Researcher: The site on this bacterial glyoxalase/fosfomycin resistance/dioxygenase domain-containing protein mixes prolines, leucines and a tyrosine with acidic side chains. How does a binder cover the greasy parts while accommodating the charges? Take an 88-residue minibinder as the starting point.

Target: MLKSFYPVLMLDKIREQADFFINFFNFEESFVCDWYISLKNDNGFELALIDSQHETIPNNYRHMTKGIILNFEVDDVDKIYNSIKDKVNIVYDIKDEDFGQRHFIVEGPNEILIDVIQPIPPSEEFLKNYL

Starting binder: NIPKRKVAAAVSSAKSSPRSKEIVRAVAESFFIKGRLDLRELRKLKELSKSDPESLLKAVEAFNKETGKTTREYVILTSILKLLIKEQ

Backbone model:
Amino acid sequence: MLKSFYPVLMLDKIREQADFFINFFNFEESFVCDWYISLKNDNGFELALIDSQHETIPNNYRHMTKGIILNFEVDDVDKIYNSIKDKVNIVYDIKDEDFGQRHFIVEGPNEILIDVIQPIPPSEEFLKNYL
Amino acid sequence: NIPKRKVAAAVSSAKSSPRSKEIVRAVAESFFIKGRLDLRELRKLKELSKSDPESLLKAVEAFNKETGKTTREYVILTSILKLLIKEQ
């Protein structure tokens, strides 16, 4: 049985890139060495950064991470939006979706997307998909 | 003819019934696994929403408070239950 799950982002300049998650999403370093940084937040959610060229990555897989969306569900999306909107690259402005999200999307390291989401009631039409 | 203030006092002081709590827990556990309600669960919710709508809503509130969640699942489940009560 799976006991834990966390993404490991293959990036360059991982100390600088970790600052994105620390400064804007309240992560803290739980482990740091020259080629690996583990981050945790107050709720125990974890992600890590690894030097994309590190020898522990199989040879043909040493690529910078892209093409992924990290979904960050939050209690108050407007509070986070107002605190960081002038400090980050917002690539999808804050909006209510009929499928039950109020969210905005930020560009993270290496074009990784961060979807910052507050659950809201879906439209009545969309709720039919759950019945 | 029962006086309105007796009804209002009983409703305002009432807590969720054990049956409402049991049904809400069973539905929530199935919903978290299956991702939707089946017809038997939906019928139980519809029946309870007619007979005891306030107890049902309080049971959902109590469930959310016990799990500590303002999560997607809580929002969707409460939205479904409110819709079922509205359609009565």
């Amino acid at each position: 049985m799976l006991k834990s799950f966390y993404p490991v982002l293959m990036l360059d300049k991982i100390r600088e890139q970790a600052d994105f998650f620390i400064n804007f999403f309240n992560f803290e370093e739980s482990f740091v060495c020259d080629w690996y940084i583990s981050l945790k937040n107050d709720n125990g959610f974890e992600l890590a950064l690894i030097d994309s060229q590190h020898e522990t990555i199989p040879n043909n897989y040493r690529h910078m991470t892209k093409g992924i969306i990290l979904n960050f569900e939050v209690d108050d999306v407007d509070k986070i939006y107002n605190s960081i909107k002038d400090k980050v690259n917002i690539v999808y402005d804050i909006k209510d979706e009929d499928f039950g999200q109020r969210h905005f999307i930020v560009e993270g390291p290496n074009e990784i997307l961060i979807d910052v989401i507050q659950p809201i009631p879906p439209s009545e039409e969309f709720l039919k998909n759950y019945l | 003819n029962i006086p309105k203030r007796k009804v209002a006092a009983a409703v305002s002081s009432a807590k969720s019934s054990p049956r409402s709590k049991e049904i809400v827990r069973a539905v929530a556990e199935s919903f978290f696994i299956k991702g939707r309600l089946d017809l038997r669960e939906l019928r139980k919710l519809k029946e309870l929403s007619k007979s005891d709508p306030e107890s049902l809503l309080k049971a959902v509130e109590a469930f959310n408070k016990e799990t500590g969640k303002t999560t997607r699942e809580y929002v969707i489940l409460t939205s479904i239950l409110k819709l079922l009560i509205k359609e009565q």

Modeller: Every structure and binding change here is a computational prediction, not an observation. The binder starts out leaning on helix 5. Its Arg72 and Lys86 form salt bridges with the target's Glu73 and Glu124. Between them, Val75 covers target Pro119, Ile120 and Pro121, Ser79 and Leu83 meet Leu127, and Ile76 and Ile80 rest against Tyr130, as does Phe31 from helix 2. Substitutions are always in the binder, and each trial builds on the running best.

Researcher: Does Pro3→Tyr + Ile80→Leu bind more tightly or more loosely than the start?

Modeller: Neither; it is predicted to bind about as well. Position 3, in helix 1, makes no lasting contact either way. Leu80 keeps the target's Tyr130 and also reaches Leu127 and Leu131, but the wider coverage brings no net gain, and the starting design stays.

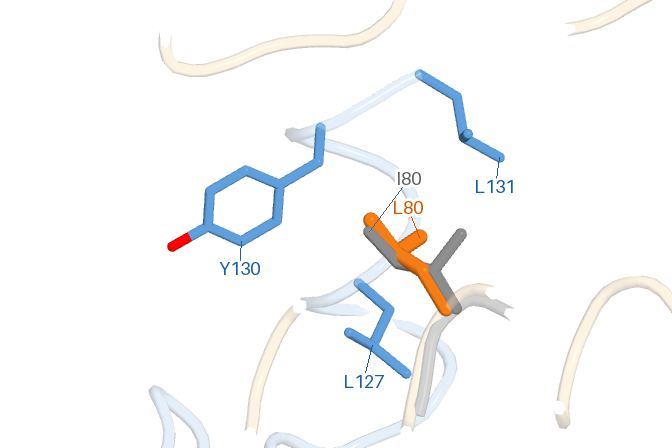
Ile80→Leu beside target Leu127, Tyr130 and Leu131, with the old side chain gray, the new one orange and target residues blue. Only one of the repeated predictions is pictured each time, with dashes for its possible hydrogen bonds; the description keeps to bonds found in a majority of the models.

Researcher: How does binding shift, if at all, with Arg72→Gln + Ser79→Leu?

Modeller: Downward in the prediction, with no reliable placement of the binder. Neutral glutamine cannot reproduce the salt bridge to target Glu73, and leucine needs more room than serine against Leu127. Either could be responsible.

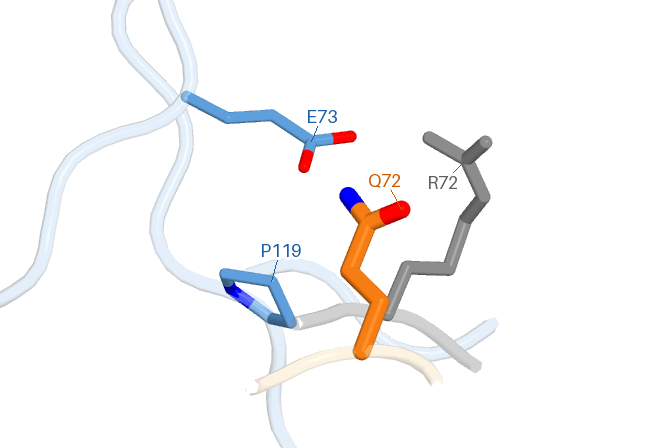
Arg72→Gln laid onto the earlier pose, near target Glu73 and Pro119.

Researcher: Does Phe31→Glu + Ser79→Arg make the binder stickier?

Modeller: No, less sticky, the model suggests, and its pose is uncertain. Both substitutions put charge where the binder touched the target's Tyr130 and Leu127, plausibly a poor match for those greasy surfaces.

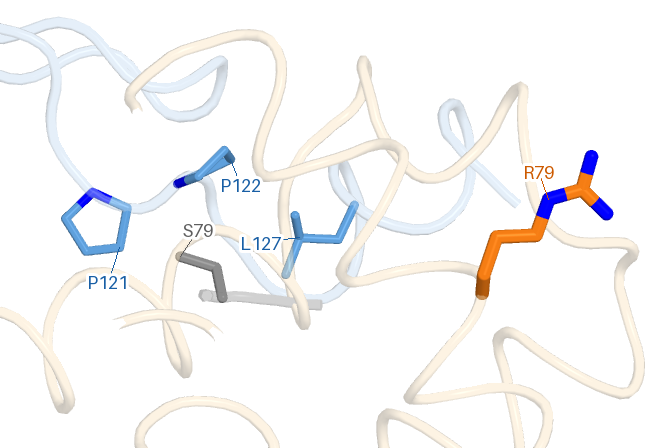
Ser79→Arg laid onto the earlier pose, near target Pro121, Pro122 and Leu127.

Researcher: What is the effect of Arg36→Ile + Thr70→Gln?

Modeller: Negative, as computed. Both sit in loops, where Arg36 has no regular partner and Thr70 only grazes the target's Asp75 and Pro119. Such thin contacts do not explain the decline, and the variant has no dependable pose.

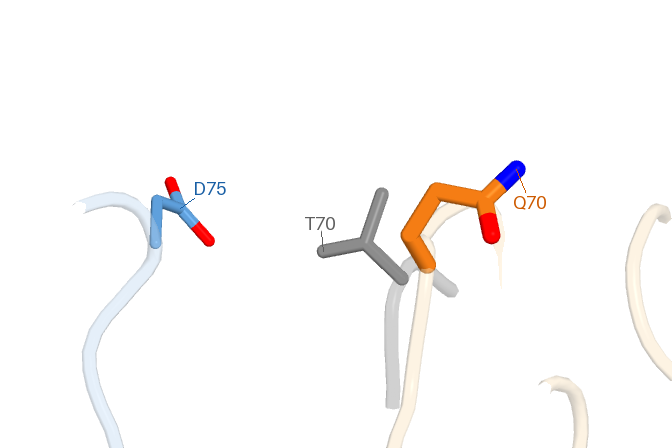
Thr70→Gln near target Asp75.

Researcher: Is Gly35→Phe + Leu42→Val + Ile76→Val likely to strengthen binding?

Modeller: No, it is predicted to weaken it, leaving the pose in doubt. Valine shortens the side chain resting on target Tyr130 at 76 and the one brushing Leu131 at 42. Replacing Gly35, which skims Tyr130, may also strain its loop.

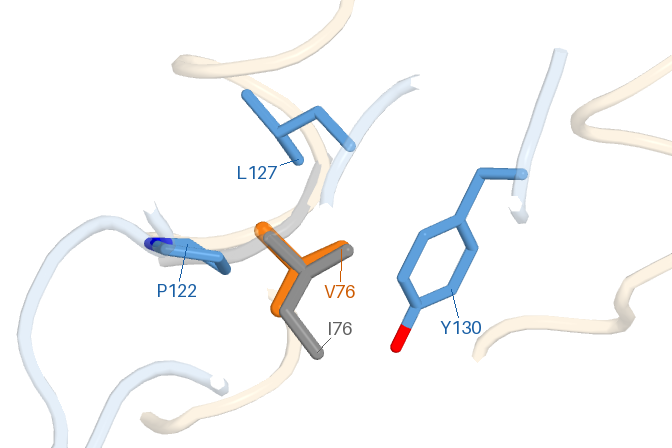
Ile76→Val near target Pro122, Leu127 and Tyr130.

Researcher: Is binding tighter or looser with Arg36→Val + Ala59→Ile?

Modeller: Tighter in the model, so this becomes the running best. Neither the loop position nor the one in helix 4 holds the target, before or after, yet the interface rearranges. Binder Phe31 leaves Tyr130, while helix 3 brings Leu39 and Leu42 onto that ring and Arg43 onto Leu131. The pair may act indirectly, through how the helices sit.

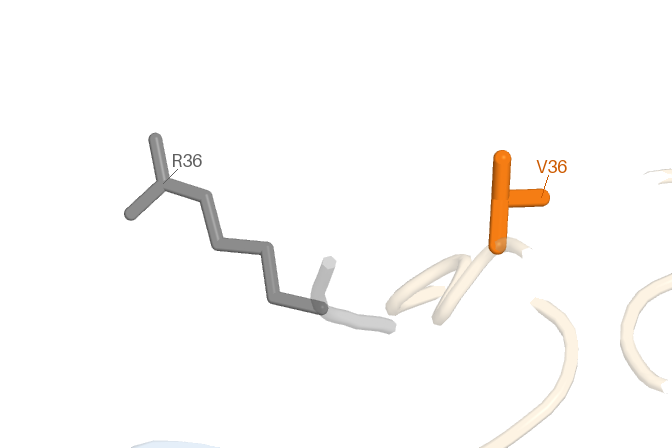
Arg36→Val, with the old binder laid onto the new pose and no target residue close enough to draw.

Researcher: Which way does Thr71→Ile + Ile76→Leu + Leu83→Phe shift binding?

Modeller: Sharply downward, by prediction, with no trustworthy pose. Thr71, in a loop, only brushes target Pro119, but Ile76 lies against Tyr130 and Leu83 against Glu124 and Leu127. The replacements are all hydrophobic, so altered shape or bulk may be the trouble.

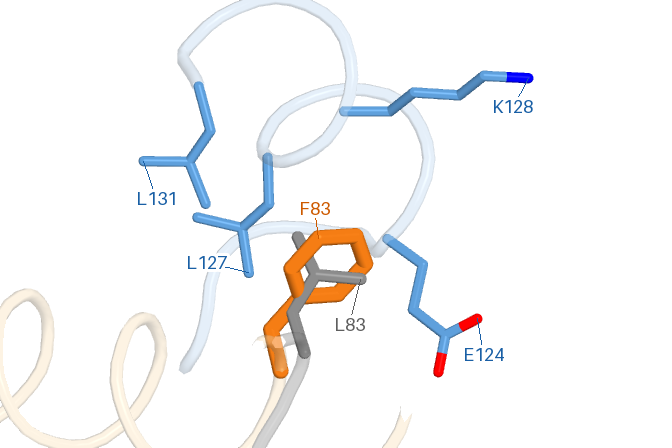
Leu83→Phe near target Glu124, Leu127, Lys128 and Leu131.

Researcher: Is the binder stickier with Ile33→Glu + Ile80→Leu?

Modeller: No, it is expected to be less sticky, and its placement is unclear. Ile80 touches target Tyr130, while Ile33 in helix 2 is off the interface. Leu80 was tolerated earlier, which casts suspicion on the new charge at 33, though the background has changed too.

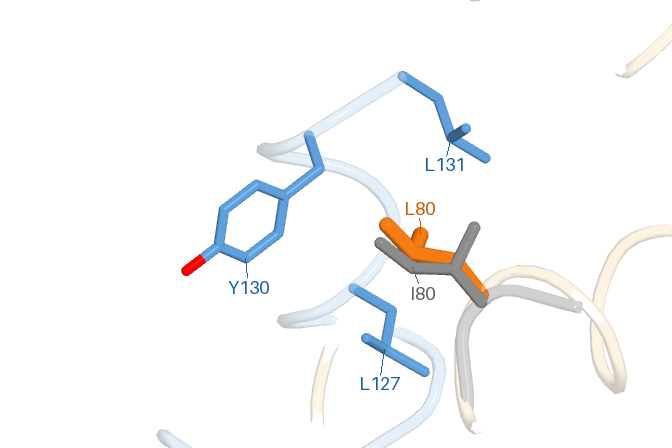
Ile80→Leu near target Leu127, Tyr130 and Leu131.

Researcher: What does Val75→Ile + Gln88→Asn do to binding?

Modeller: The predicted effect is negative. Isoleucine adds a carbon where valine covers target Pro119, Ile120 and Pro121, and the binder's last residue has no settled contact to lose. Without a credible pose, the cause stays open.

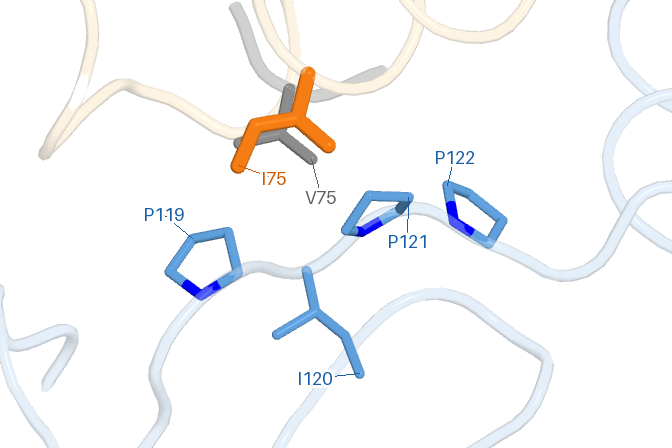
Val75→Ile near target Pro119, Ile120, Pro121 and Pro122.

Researcher: Is stronger binding likely from Lys6→Tyr + Asp38→Leu + Pro53→Leu?

Modeller: Yes, the predicted gain is large, and all three carry forward. These positions, in helix 1, a loop and helix 4, have no persistent target contact in either design, and a hydrogen bond from binder Thr70 to target Asp75 actually disappears. The contacts do not explain the gain. A steadier fold is one possibility, since leucine suits a helix better than proline.

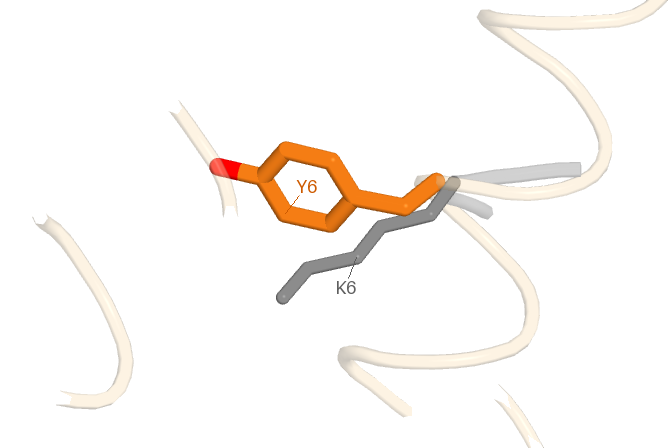
Lys6→Tyr, with no target residue close enough to draw.

Researcher: Does Lys34→Asn + Val75→Ile bind more tightly or more loosely than the running best?

Modeller: More tightly, as modelled, and both are kept. Position 34 in helix 2 stays off the interface. Ile75 covers the same target Pro119, Ile120 and Pro121 as valine, perhaps more snugly. But it also appeared in a weaker variant, so its partner substitution or the new background may matter.

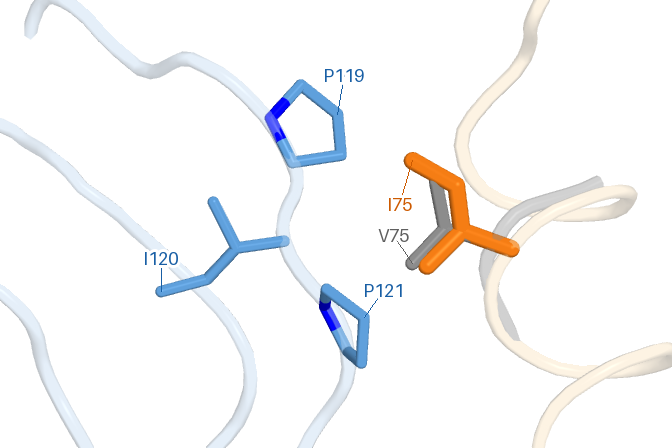
Val75→Ile against target Pro119, Ile120 and Pro121.

Researcher: How does binding move with Arg43→Leu + Arg72→Gln?

Modeller: It falls steeply in the prediction. Leu43 still leans on target Leu131, and Gln72 still meets Pro119, but the salt bridge to Glu73 gives way to a backbone hydrogen bond. Losing that charge pair is the likelier cause, although both arginines go at once.

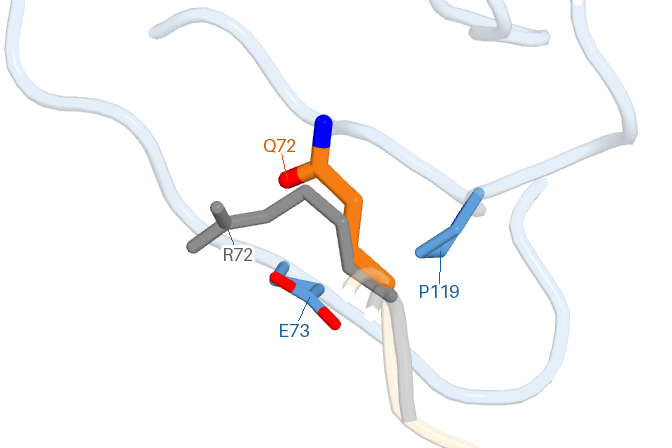
Arg72→Gln beside target Glu73 and Pro119.

Researcher: Does Ile76→Phe + Lys86→His make it stickier?

Modeller: No, it is computed to be less sticky. Phe76 spreads beyond target Tyr130 to Pro122, Phe126 and Leu127, but binder Leu42 and Ile80 lose Tyr130, and Ser79 loses Leu127. The ring seems to displace its neighbours. Histidine, shorter and mostly uncharged, also drops the Glu124 salt bridge. New contacts with Lys128 and Leu131 do not compensate.

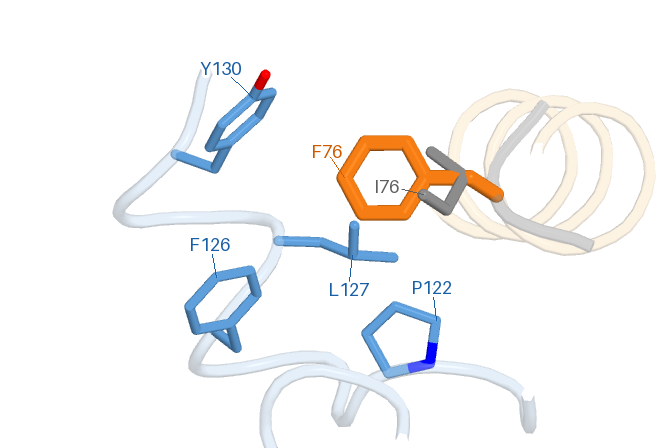
Ile76→Phe among target Pro122, Phe126, Leu127 and Tyr130.

Researcher: And the effect of Leu42→Lys + Lys86→His?

Modeller: Negative, according to the model. His86 again gives up the bridge to target Glu124. Lys42 still lies against Tyr130, but brings a charge where leucine offered only hydrocarbon. Either change could cost something.

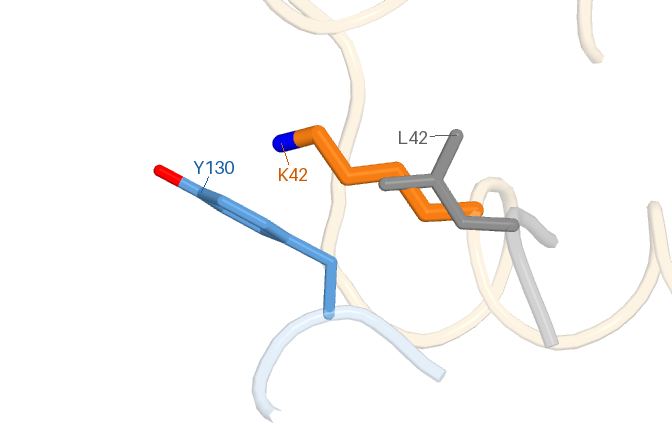
Leu42→Lys beside target Tyr130.

Researcher: Is Lys46→Trp + Ile76→Phe + Lys86→Arg likely to strengthen binding?

Modeller: No, the prediction is much weaker binding. Arg86 preserves the bridge to target Glu124, and binder Glu87 gains one to Lys128. However, Trp46 in helix 3 touches Leu131 without lysine's hydrogen bond to its backbone. With Phe76 present, the same neighbours again lose Tyr130 and Leu127, which suggests the ring is too bulky here.

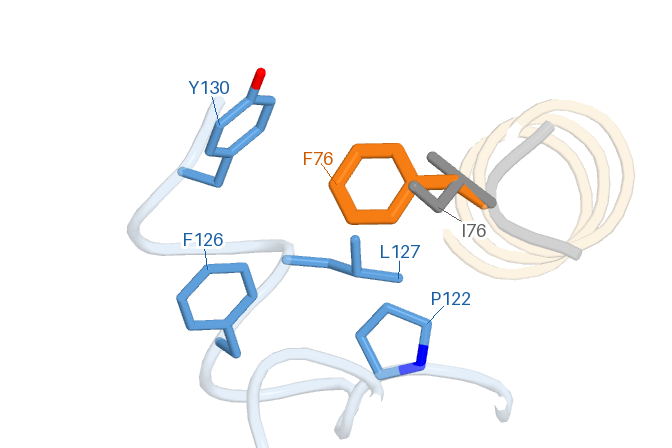
Ile76→Phe among target Pro122, Phe126, Leu127 and Tyr130.

Researcher: Is the hold tighter or looser with Leu83→Met + Leu84→Asn?

Modeller: Far looser, as predicted. Met83 keeps target Glu124 and Leu127 and adds Leu131, which position 84 only skims in both designs. Binder Lys46 loses its hydrogen bond to the Leu131 backbone. Asparagine is polar and a poor helix former, so it may also unsettle the end of helix 5.

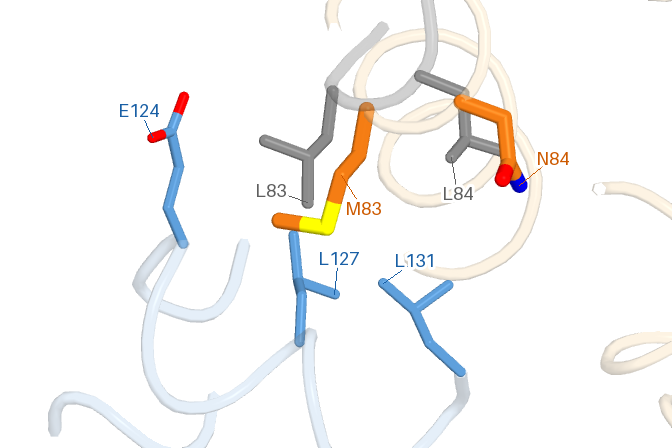
Leu83→Met + Leu84→Asn near target Glu124, Leu127 and Leu131.

Researcher: What shift, if any, comes with Leu42→Val + Arg43→Ala + Ile75→Val?

Modeller: A downward one, by computation. Every side chain shrinks. Val42 only grazes target Tyr130 and Leu131, and Val75 keeps Ile120 and Pro121 but loses Pro119, while Ala43 still meets Leu131. Thinner hydrophobic coverage is a reasonable explanation.

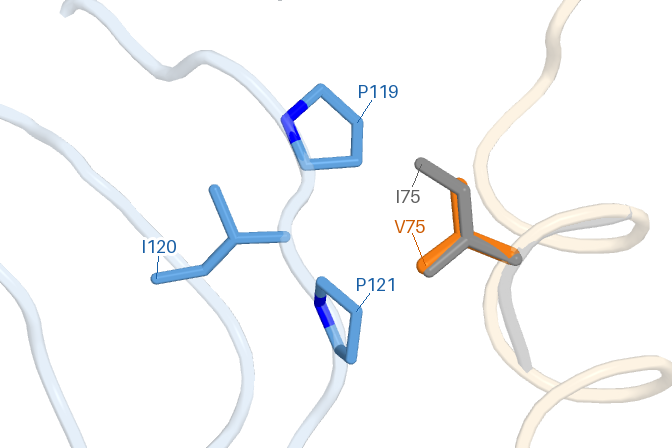
Ile75→Val beside target Pro119, Ile120 and Pro121.

Researcher: Does Leu38→Glu + Leu39→Val + Arg43→Lys add stickiness?

Modeller: No, the model expects less. Lys43 stays on target Leu131 and adds a hydrogen bond to its backbone, but Val39 scarcely reaches Tyr130. Glu38, still off the interface, returns an acid to a position that lost one in an earlier gain. Either of those may outweigh the new bond.

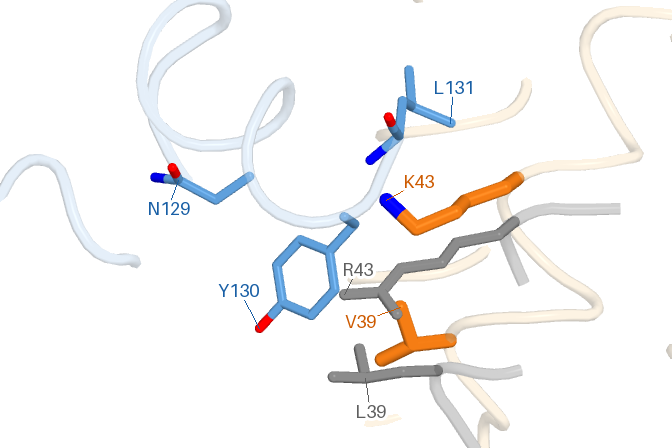
Arg43→Lys + Leu39→Val near target Asn129, Tyr130 and Leu131.

Researcher: What is the effect of Lys46→Arg + Arg72→Asp?

Modeller: Strongly negative, in the prediction. Arg46 keeps the hydrogen bond to the target's Leu131 backbone but no longer nestles against that residue. Asp72 still touches Pro119, yet puts a negative charge beside Glu73. Turning attraction into repulsion probably dominates, consistent with the losses in both Gln72 variants.

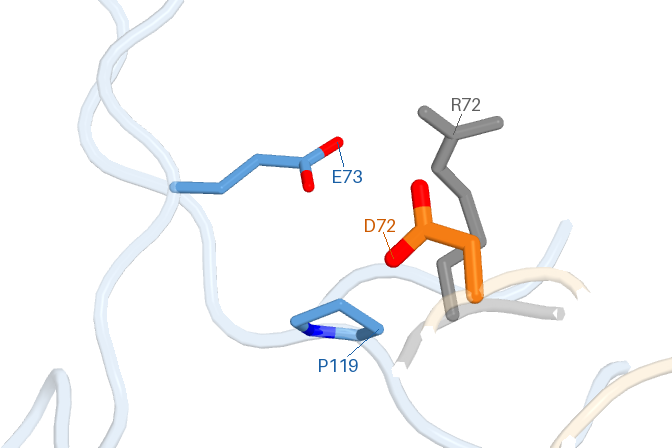
Arg72→Asp beside target Glu73 and Pro119.

Researcher: Which design comes out best overall?

Modeller: The one carrying Lys6→Tyr + Lys34→Asn + Arg36→Val + Asp38→Leu + Pro53→Leu + Ala59→Ile + Val75→Ile. It is predicted to bind far better than the start, with a confidently modelled interface.

Final binder: NIPKRYVAAAVSSAKSSPRSKEIVRAVAESFFINGVLLLRELRKLKELSKSDLESLLKIVEAFNKETGKTTREYIILTSILKLLIKEQ

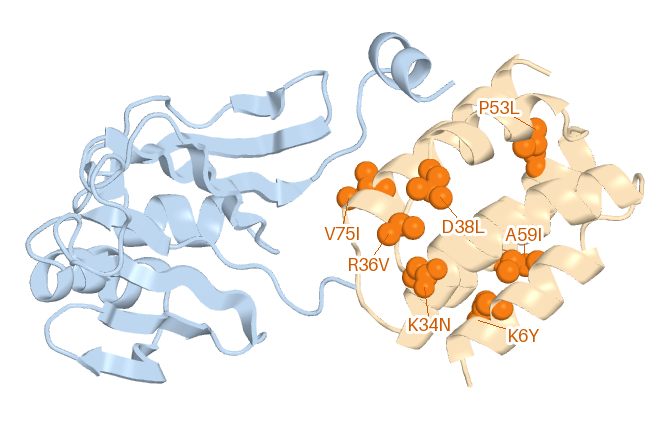
The whole final complex, with the target pale blue, the binder pale orange and side chains that differ from the start as orange spheres.

Researcher: What does this target want from a binder?

Modeller: The predictions favor a fitted hydrophobic surface flanked by positive charges. On helix 5, that means Arg72 facing target Glu73 and Lys86 facing Glu124. Between them, Ile75 covers Pro119 through Pro121, while small Ser79 and Leu83 meet Leu127. The target's Tyr130 is surrounded by aliphatic side chains: binder Leu39, Leu42, Ile76 and Ile80. Arg43 and Lys46 lie along its terminal Leu131, with the lysine also bonding to the backbone.

The predictions disfavor variants with a neutral or acidic residue at 72, histidine at 86, aromatic bulk at 76 or 83, large residues at 79, or shortened side chains around Tyr130. Substitutions came in groups, so each individual preference is an inference. Extra contacts alone are an unreliable guide, and positions off the interface deserve attention: of the substitutions retained, only Ile75 steadily touches the target.